# A nanobody against the flagellar brake protein YcgR

The starting design is a nanobody whose three CDR loops rest on a patch of strands and loops, beside a helix, in YcgR from Thauera aminoaromatica.

Target sequence: MAELSTPSPASPAPLDGGRGDELEKFTLRGARQILQLLQDLITHRGLITAHTGGGHSFMTAVLKVDEERGRVVLDPSPDPQANRRALAAPRLTCVTQLDGIRIQFPLVGLGEGQDKGRPALFAPLPAEMLRLQRREFYRLQVPLAHELSCLLKAEDLARKPVEVSARVIDIGAGGVAVVVPTGAAEFVIGGTLPACRLALPDGEPIELDLEVRNLNRQTQRNGTEQLRVGLRFAALPRAADTRIQRYIFKTERALNAKARGGL

Starting design: QVQLVESGGGMVQPGGSLRLSCAASGFTFSTYAMHWVRRAPGKGPEWVSYISPLGGSTSYADSVKGRFTISRDNAKNTLYLQMNSLKPEDTALYYCARDLDYWDSGRFDIWGQGTQVTVSS

Computed backbone of the complex, before any changes:
Amino acid sequence: MAELSTPSPASPAPLDGGRGDELEKFTLRGARQILQLLQDLITHRGLITAHTGGGHSFMTAVLKVDEERGRVVLDPSPDPQANRRALAAPRLTCVTQLDGIRIQFPLVGLGEGQDKGRPALFAPLPAEMLRLQRREFYRLQVPLAHELSCLLKAEDLARKPVEVSARVIDIGAGGVAVVVPTGAAEFVIGGTLPACRLALPDGEPIELDLEVRNLNRQTQRNGTEQLRVGLRFAALPRAADTRIQRYIFKTERALNAKARGGL
Amino acid sequence: QVQLVESGGGMVQPGGSLRLSCAASGFTFSTYAMHWVRRAPGKGPEWVSYISPLGGSTSYADSVKGRFTISRDNAKNTLYLQMNSLKPEDTALYYCARDLDYWDSGRFDIWGQGTQVTVSS
């Protein structure tokens, strides 16, 4: 079934679970590593967005790691409804960012109780924690002036080969999002587009295989319909990855220079 | 730089009410647990109340339980203590204090100058 979705609002949102294979190398599963990362959150006073599902979330913090009981102590919400929703959720997806490092972890088995006469939320230690450098989660919004494009080798309704030049609207380490005119080709979520060509401003186009991850119909101001296609890099050679990261880095520096280097 | 400024003290008759405020500046208020501590004339400091960084957990000394309510407004960087049914033994200089730990009480690195509460006939 083809699925069109819109981006989630509210930052920080959990990472898409459909990228599990690519994120495994950044996933901590050792008990000692998990304890240390939780302690780092406490030491640096990291605030956490805990997602309860259905678009609901609340702010919390890890107040303490209780190693003796194998659990974390969380700051409850001052909103009783948020606490009830959290306690009813089958899991929390906790997201935070510390010194440019994104940290994401599940908590299951959330309960309420007291510690030292103080109300708190409790959960067993997470079985895994995701720890990502900015490079591993960041998506650059491509400036229109760059006219970055990707030649897609796709199929029409009759399954005949068709080439579509698509404008790249964002790019990251794991893929691109592009826009094409509605009807320019048929795209199927999970489908593979072999031997596409990504045109970066400096150098020859990069040949790469793409996998369709999401589709979203859009209507422009002039009434023209277009399709936003989210594409994952299926197997990205190291040289191609290096060029993409260089492009992202150079473009960010140029955008920051126009904004006077940020705030 | 890091600063806590208490206000709202005064004289009040037994049974009366006061609301203390503590304005915080120079640090990220919402990431610290906060306390009220009081010092009666000729006595050492007495812990009064605790509130967690995001305000979801509170606790009180037995001597004030049911009469005092701690709260915080993280958008305004302000800590509060609502004091009801005041007694002469509540007479003290009241301080807000920043907790060095999230959860355990007893180690404070920053204090305000205090605000005087006097309960007398």
């Amino acid at each position: 079934m083809a699925e069109l979705s819109t981006p989630s609002p509210a930052s920080p949102a959990p990472l898409d679970g459909g990228r599990g294979d690519e994120l495994e190398k950044f996933t901590l599963r050792g008990a000692r590593q998990i304890l240390q990362l939780l302690q780092d959150l406490i030491t640096h006073r990291g605030l956490i967005t805990a997602h309860t599902g259905g678009g609901h979330s609340f702010m919390t913090a890890v107040l303490k790691v209780d190693e003796e009981r194998g659990r974390v102590v969380l700051d409850p919400s001052p909103d009783p409804q948020a606490n009830r929703r959290a306690l009813a959720a089958p899991r929390l997806t906790c997201v935070t960012q510390l010194d440019g490092i994104r940290i994401q972890f599940p908590l299951v088995g959330l309960g309420e109780g007291q510690d030292k006469g103080r109300p708190a939320l409790f959960a067993p230690l997470p079985a895994e924690m995701l720890r990502l450098q900015r490079r591993e989660f960041y998506r650059l919004q491509v400036p229109l002036a760059h006219e970055l494009s990707c030649l897609l080798k796709a199929e029409d309704l009759a399954r005949k080969p068709v080439e579509v030049s698509a404008r790249v609207i964002d790019i990251g380490a794991g893929g691109v999002a592009v826009v094409v005119p509605t009807g320019a080709a048929e795209f199927v979520i999970g489908g593979t587009l072999p031997a596409c060509r990504l045109a970066l401003p400096d150098g020859e186009p990069i040949e790469l295989d793409l996998e369709v991850r999401n589709l979203n119909r859009q209507t422009q101001r002039n009434g023209t319909e277009q399709l936003r296609v989210g594409l994952r890099f299926a197997a990205l050679p190291r040289a191609a990855d290096t060029r993409i990261q260089r492009y992202i880095f150079k473009t960010e520096r140029a955008l920051n220079a126009k904004a006077r280097g940020g705030l | 730089q890091v600063q806590l400024v208490e206000s709202g003290g005064g004289m009040v008759q037994p049974g009366g009410s006061l609301r203390l405020s503590c304005a915080a500046s120079g640090f990220t208020f919402s990431t610290y647990a906060m306390h009220w501590v009081r010092r009666a004339p000729g006595k050492g400091p007495e812990w009064v109340s605790y509130i967690s960084p995001l305000g979801g957990s509170t606790s009180y000394a037995d001597s004030v339980k049911g009469r005092f309510t701690i709260s915080r407004d993280n958008a305004k960087n302000t800590l509060y203590l609502q004091m009801n049914s005041l007694k002469p033994e509540d007479t003290a200089l009241y301080y807000c204090a920043r907790d060095l730990d999230y959860w355990d009480s007893g180690r404070f690195d920053i204090w305000g100058q205090g605000t005087q509460v006097t309960v007398s006939s």

Numbering is sequential along each chain, without an antibody scheme. CDR1 lies against target R45 and L47, CDR2 hydrogen-bonds to target D75 and P119, and CDR3 spans from target R45 to R118. Every complex here is a computed model, and every outcome a prediction drawn from such models. Each variant is built on, and compared with, the best design so far, called the incumbent.

## Around target R45, D75 and R118

Problem: Binder H35 grazes target R118, and the backbone of binder L100 hydrogen-bonds to target R45. What does H35S/L100Q do?

Solution: Predicted binding is essentially unchanged, so the incumbent stays. Q100 hydrogen-bonds to R45, while S35 makes no lasting contact. Binder S59 gains packing against R118 and binder Y102 loses it against target I42 and V62, changes that may cancel.

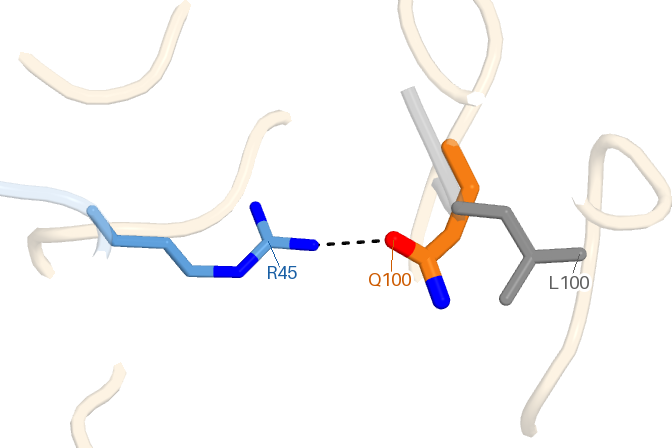
L100Q beside target R45, with the old binder overlaid on the new pose, the old side chain gray, the new orange and the target blue. In every panel, a dashed line is a polar contact in that particular model; the text follows the consensus of the predictions, so the two can differ.

Problem: Binder G55 and G56 skim the target's D75–P78 loop. Binder W103 nestles among target L63, K64, V73, D115, R118 and A120, hydrogen-bonding to D115 and, through its backbone, R118. How does G55Y/G56Y/W103F fare?

Solution: It is predicted to impair binding severely and is dropped. No reliable pose emerges. Tyrosines may crowd the CDR2 turn, and phenylalanine lacks tryptophan's hydrogen-bond donor, but these effects cannot be separated.

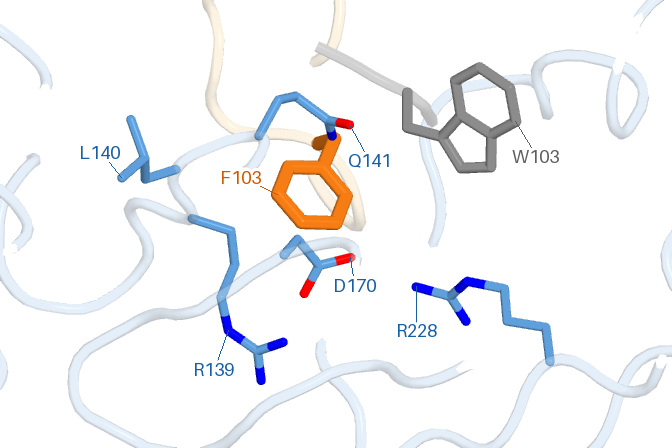
W103F, with the old binder overlaid on the new pose, and target R139, L140, Q141, D170 and R228.

Problem: Binder Y50 rests against target R118, which H35 only brushes. What follows from H35S/Y50F?

Solution: Predicted binding holds level, and the incumbent remains. F50 still meets R118, suggesting that the hydroxyl is dispensable, while S35 has no stable partner. Binder T31 loses its backbone bond to target R45, and Y102 its contact with target V62.

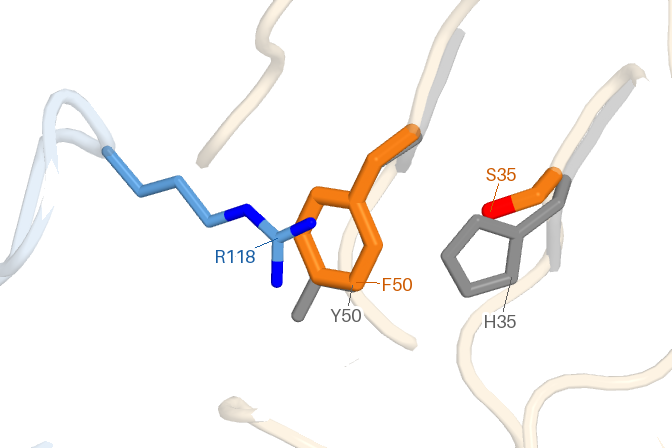
Y50F and H35S with target R118.

Problem: Binder S52 hydrogen-bonds to target D75. Binder H35 and S59 lightly touch target R118, and S59 also G117. What is expected of H35S/S52A/S59D?

Solution: The models predict greatly impaired binding, and the variant is discarded. Its placement is uncertain. Alanine cannot make serine's side-chain bond to D75, a plausible cause that is not tested alone.

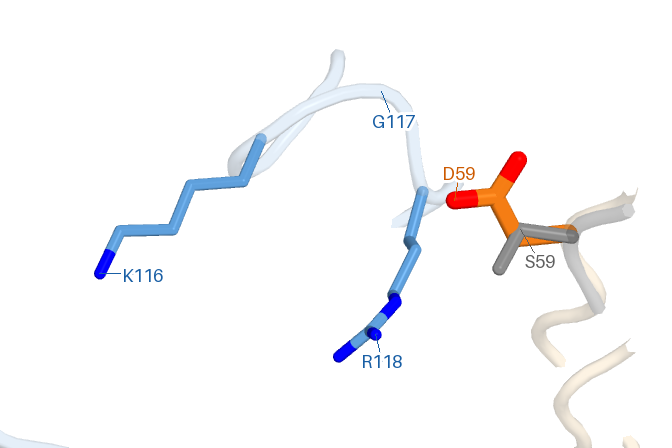
S59D with target K116, G117 and R118.

Problem: Binder Y102 contacts target I42, R45, V62 and L63 and hydrogen-bonds to the R45 backbone. Binder T28 has no regular partner, while H35 and S59 graze target R118. How does T28D/H35S/S59D/Y102L compare?

Solution: This variant is predicted to improve binding and becomes the incumbent. D59 forms a salt bridge with R118, L102 keeps I42 and L63, and D28 and S35 make no steady contact. Binder G56 gains a backbone bond to target D75, although T31 loses its bond to R45 and binder D104 approaches the like-charged target D115.

The new charge pair may drive the gain, but no mutation is isolated. Since H35S and S59D are accommodated here, suspicion for the previous result falls further on S52A.

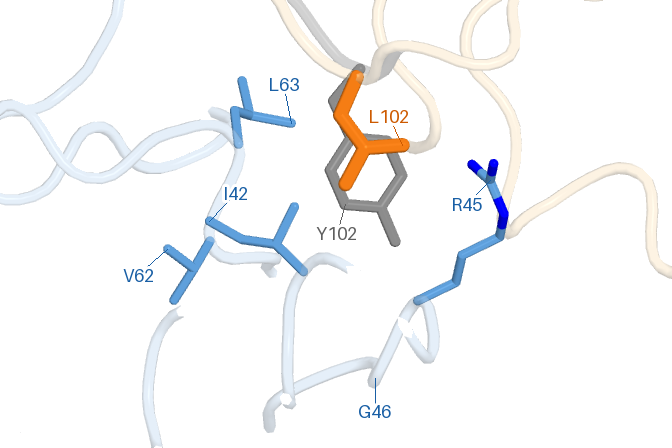
Y102L with target I42, R45, G46, V62 and L63.

## The edge at target R45 and L47

Problem: Binder D28 has no lasting target contact, and S30 just reaches target L47. What happens with D28T/S30R?

Solution: Binding is predicted to improve, and both mutations carry forward. R30 lies against L47, while the restored T28 remains unengaged. Arginine's long hydrocarbon stem probably covers the leucine better than serine does, though removing the charge at 28 may also contribute.

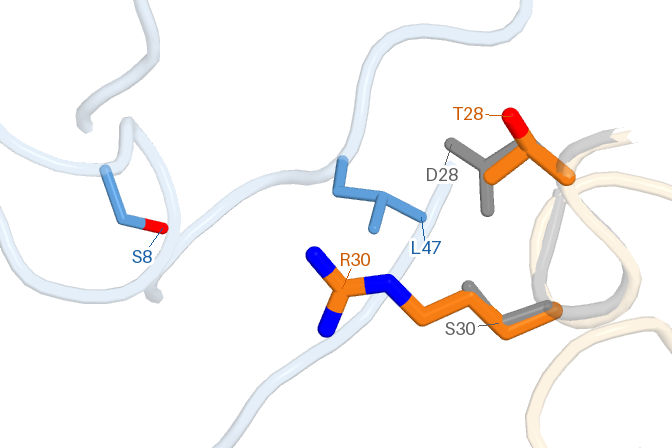
S30R and D28T with target S8 and L47.

Problem: Binder R30 now leans on target L47, while binder A33 has no consistent target contact. What does R30S/A33D do?

Solution: The pair is predicted to impair binding sharply, so the incumbent stands. There is no trustworthy pose to inspect. Beyond giving up the L47 packing, it may put a charge where the binder's loops need a small nonpolar group.

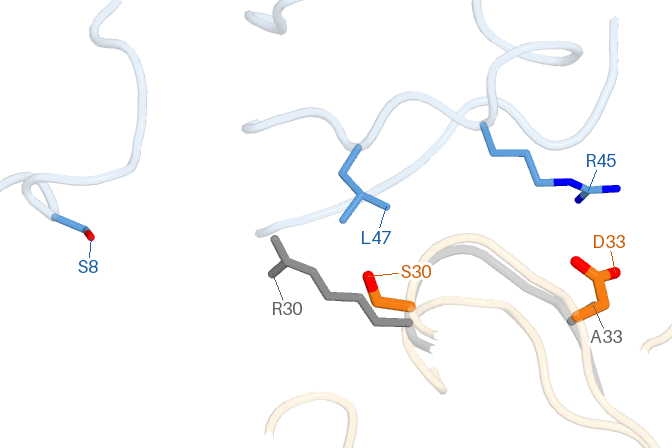
R30S and A33D with target S8, R45 and L47.

Problem: Binder L100 holds target R45 through a backbone hydrogen bond. Does L100I matter?

Solution: Predicted binding barely moves, and L100 stays. Isoleucine keeps the bond, as suits a main-chain interaction. Binder Q1 also meets target M1, and the backbones of binder G26 and F27 bond to target E3, without evident benefit.

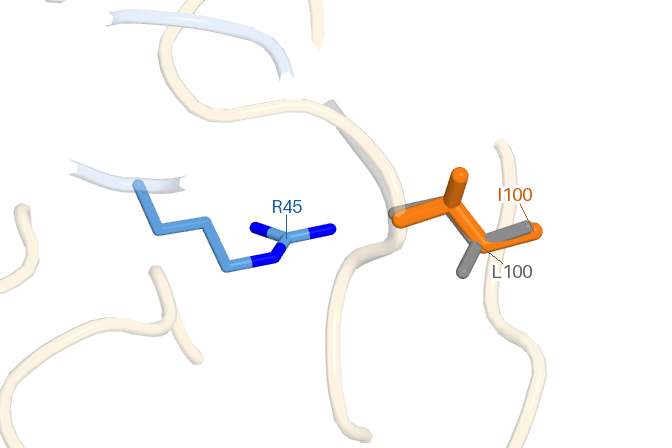
L100I with target R45.

Problem: With binder R30 against target L47 and binder A33 lacking a steady partner, how does R30S/A33S fare?

Solution: Strongly impaired binding is predicted, and the variant is set aside. No dependable pose is available to explain why. Earlier designs docked with S30, which suggests that position 33 tolerates even a small polar group poorly. Both substitutions there come with R30S, however.

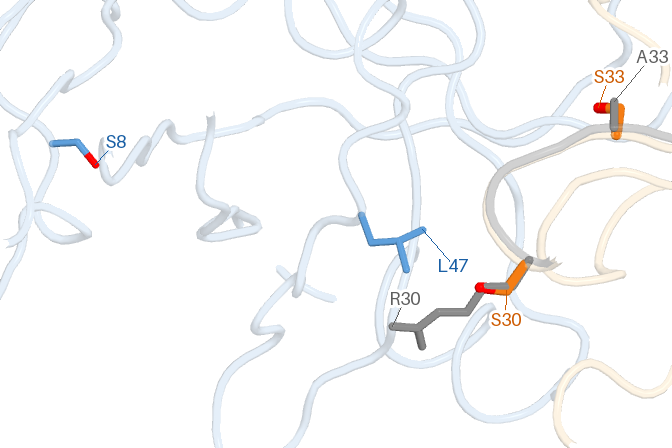
R30S and A33S with target S8 and L47.

## CDR3 and its neighbors

Problem: Binder T58 grazes target P119, L100 bonds through its backbone to target R45, and binder R107 has no stable contact. What comes of T58K/L100I/R107K?

Solution: The prediction is for similar binding, leaving the incumbent in place. K58 still only skims P119, I100 retains the bond, and K107 stays unengaged. These side chains apparently add little to the interface.

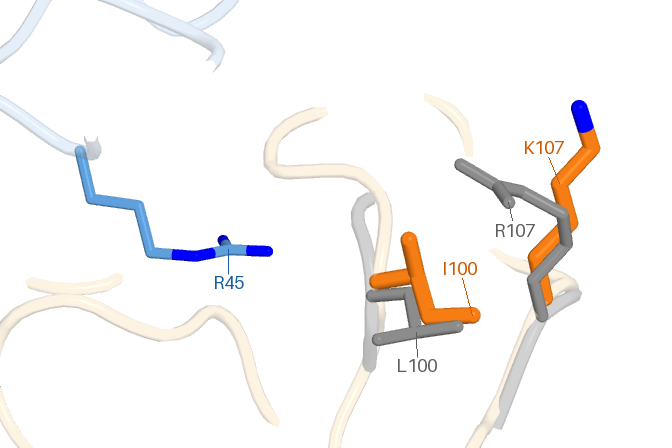
L100I and R107K with target R45.

Problem: Binder S105 hydrogen-bonds to target R118, whereas binder R107 holds nothing on the target. What is the effect of S105T/R107K?

Solution: Together they are predicted to improve binding, giving a new incumbent. T105 keeps the bond and K107 finds no partner, so the contacts do not explain the gain. Threonine's branching might steady the loop. R107K also appeared in the preceding neutral variant, which points tentatively to S105T.

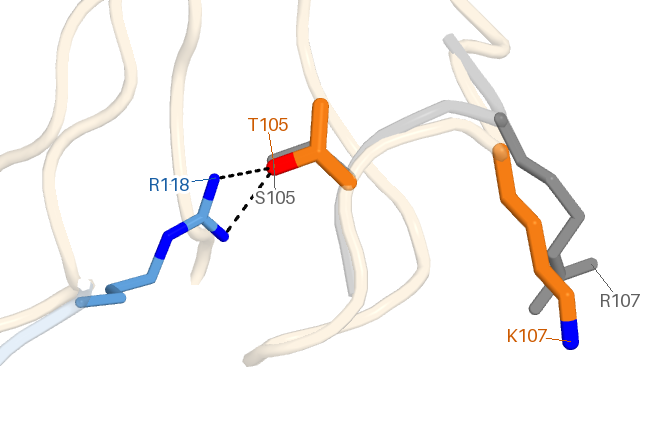
S105T and R107K with target R118.

Problem: In this incumbent, binder T58 still brushes target P119, and the L100 backbone bonds to target R45. How does T58K/L100I do here?

Solution: It leaves predicted binding about the same and is not kept. Both contacts persist, though binder L102 loses its packing against target I42. Again, neither new side chain seems to find anything extra to hold.

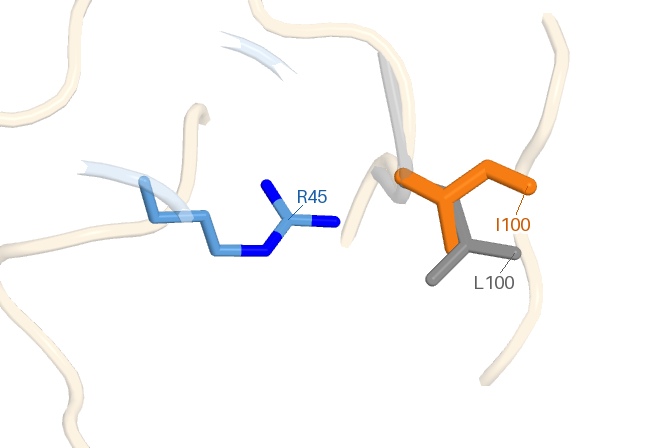
L100I beside target R45.

Problem: Binder L102 sits against target I42 and L63. What does L102M change?

Solution: No appreciable shift in binding is predicted, so leucine remains. Methionine covers the same two residues, suggesting that either hydrophobic chain suits this patch. A backbone-to-backbone bond also appears between binder F27 and target L4.

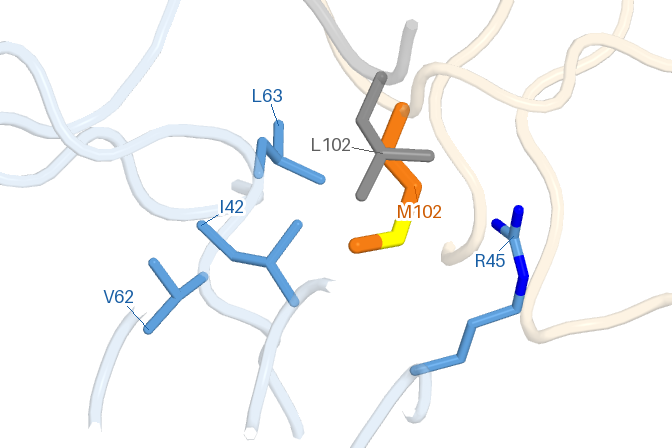
L102M with target I42, R45, V62 and L63.

## The CDR1 and CDR2 packing surfaces

Problem: Binder Y32 rests on target R45. Binder L54 contacts target L47, M59, T60 and D75, its backbone bonding to D75. What results from Y32D/L54Y?

Solution: Modeled binding is comparable, and the incumbent is retained. D32 makes a salt bridge with R45, while Y54 trades L47 for target L4 and keeps its other contacts. Binder T31 also loses L47, and target E3 meets binder A75 but nears the like-charged binder D73. Gains and losses plausibly balance.

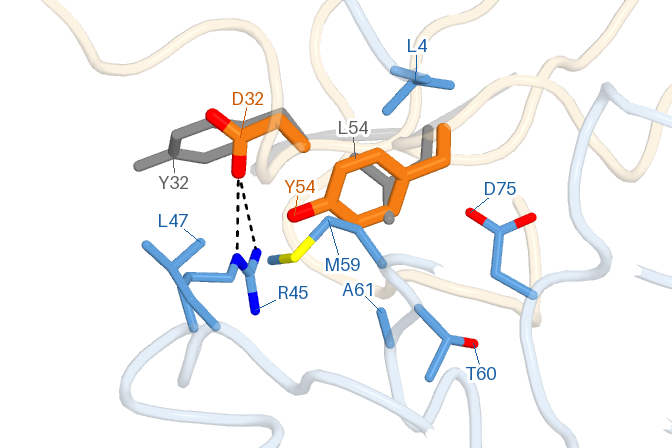
L54Y and Y32D with target L4, R45, L47, M59, T60, A61 and D75.

## The whole interface

The best design overall carries S30R/H35S/S59D/Y102L/S105T/R107K, which together are predicted to improve binding greatly over the start.

Final design: QVQLVESGGGMVQPGGSLRLSCAASGFTFRTYAMSWVRRAPGKGPEWVSYISPLGGSTDYADSVKGRFTISRDNAKNTLYLQMNSLKPEDTALYYCARDLDLWDTGKFDIWGQGTQVTVSS

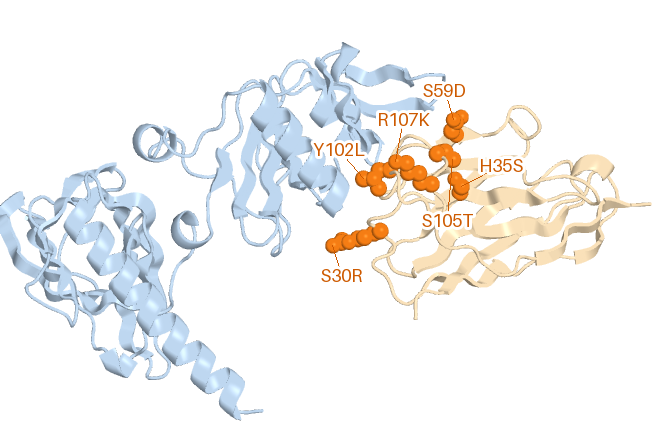
The final complex, with the target pale blue, the binder pale orange and side chains that differ from the start as orange spheres.

The predictions favor a binder that surrounds target R118 with an aromatic ring at 50, aspartate at 59, tryptophan at 103 and a hydroxyl at 105, probably best supplied by threonine. W103 makes the broadest contact, and its neighbor D104 ends up paired with target K64. Target D75 is held by binder S52 and the backbones of L54 and G56.

On the nonpolar side, the models favor leucine or methionine at 102 against target I42 and L63, and arginine's long stem at 30 against target L47. Binder position 100 is more permissive, as leucine, isoleucine and glutamine all keep a bond to target R45.

The predictions argue against polar replacements for binder A33, removing the S52 hydroxyl, and enlarging G55 and G56 while shrinking W103, though each warning rests on mutations made in combination.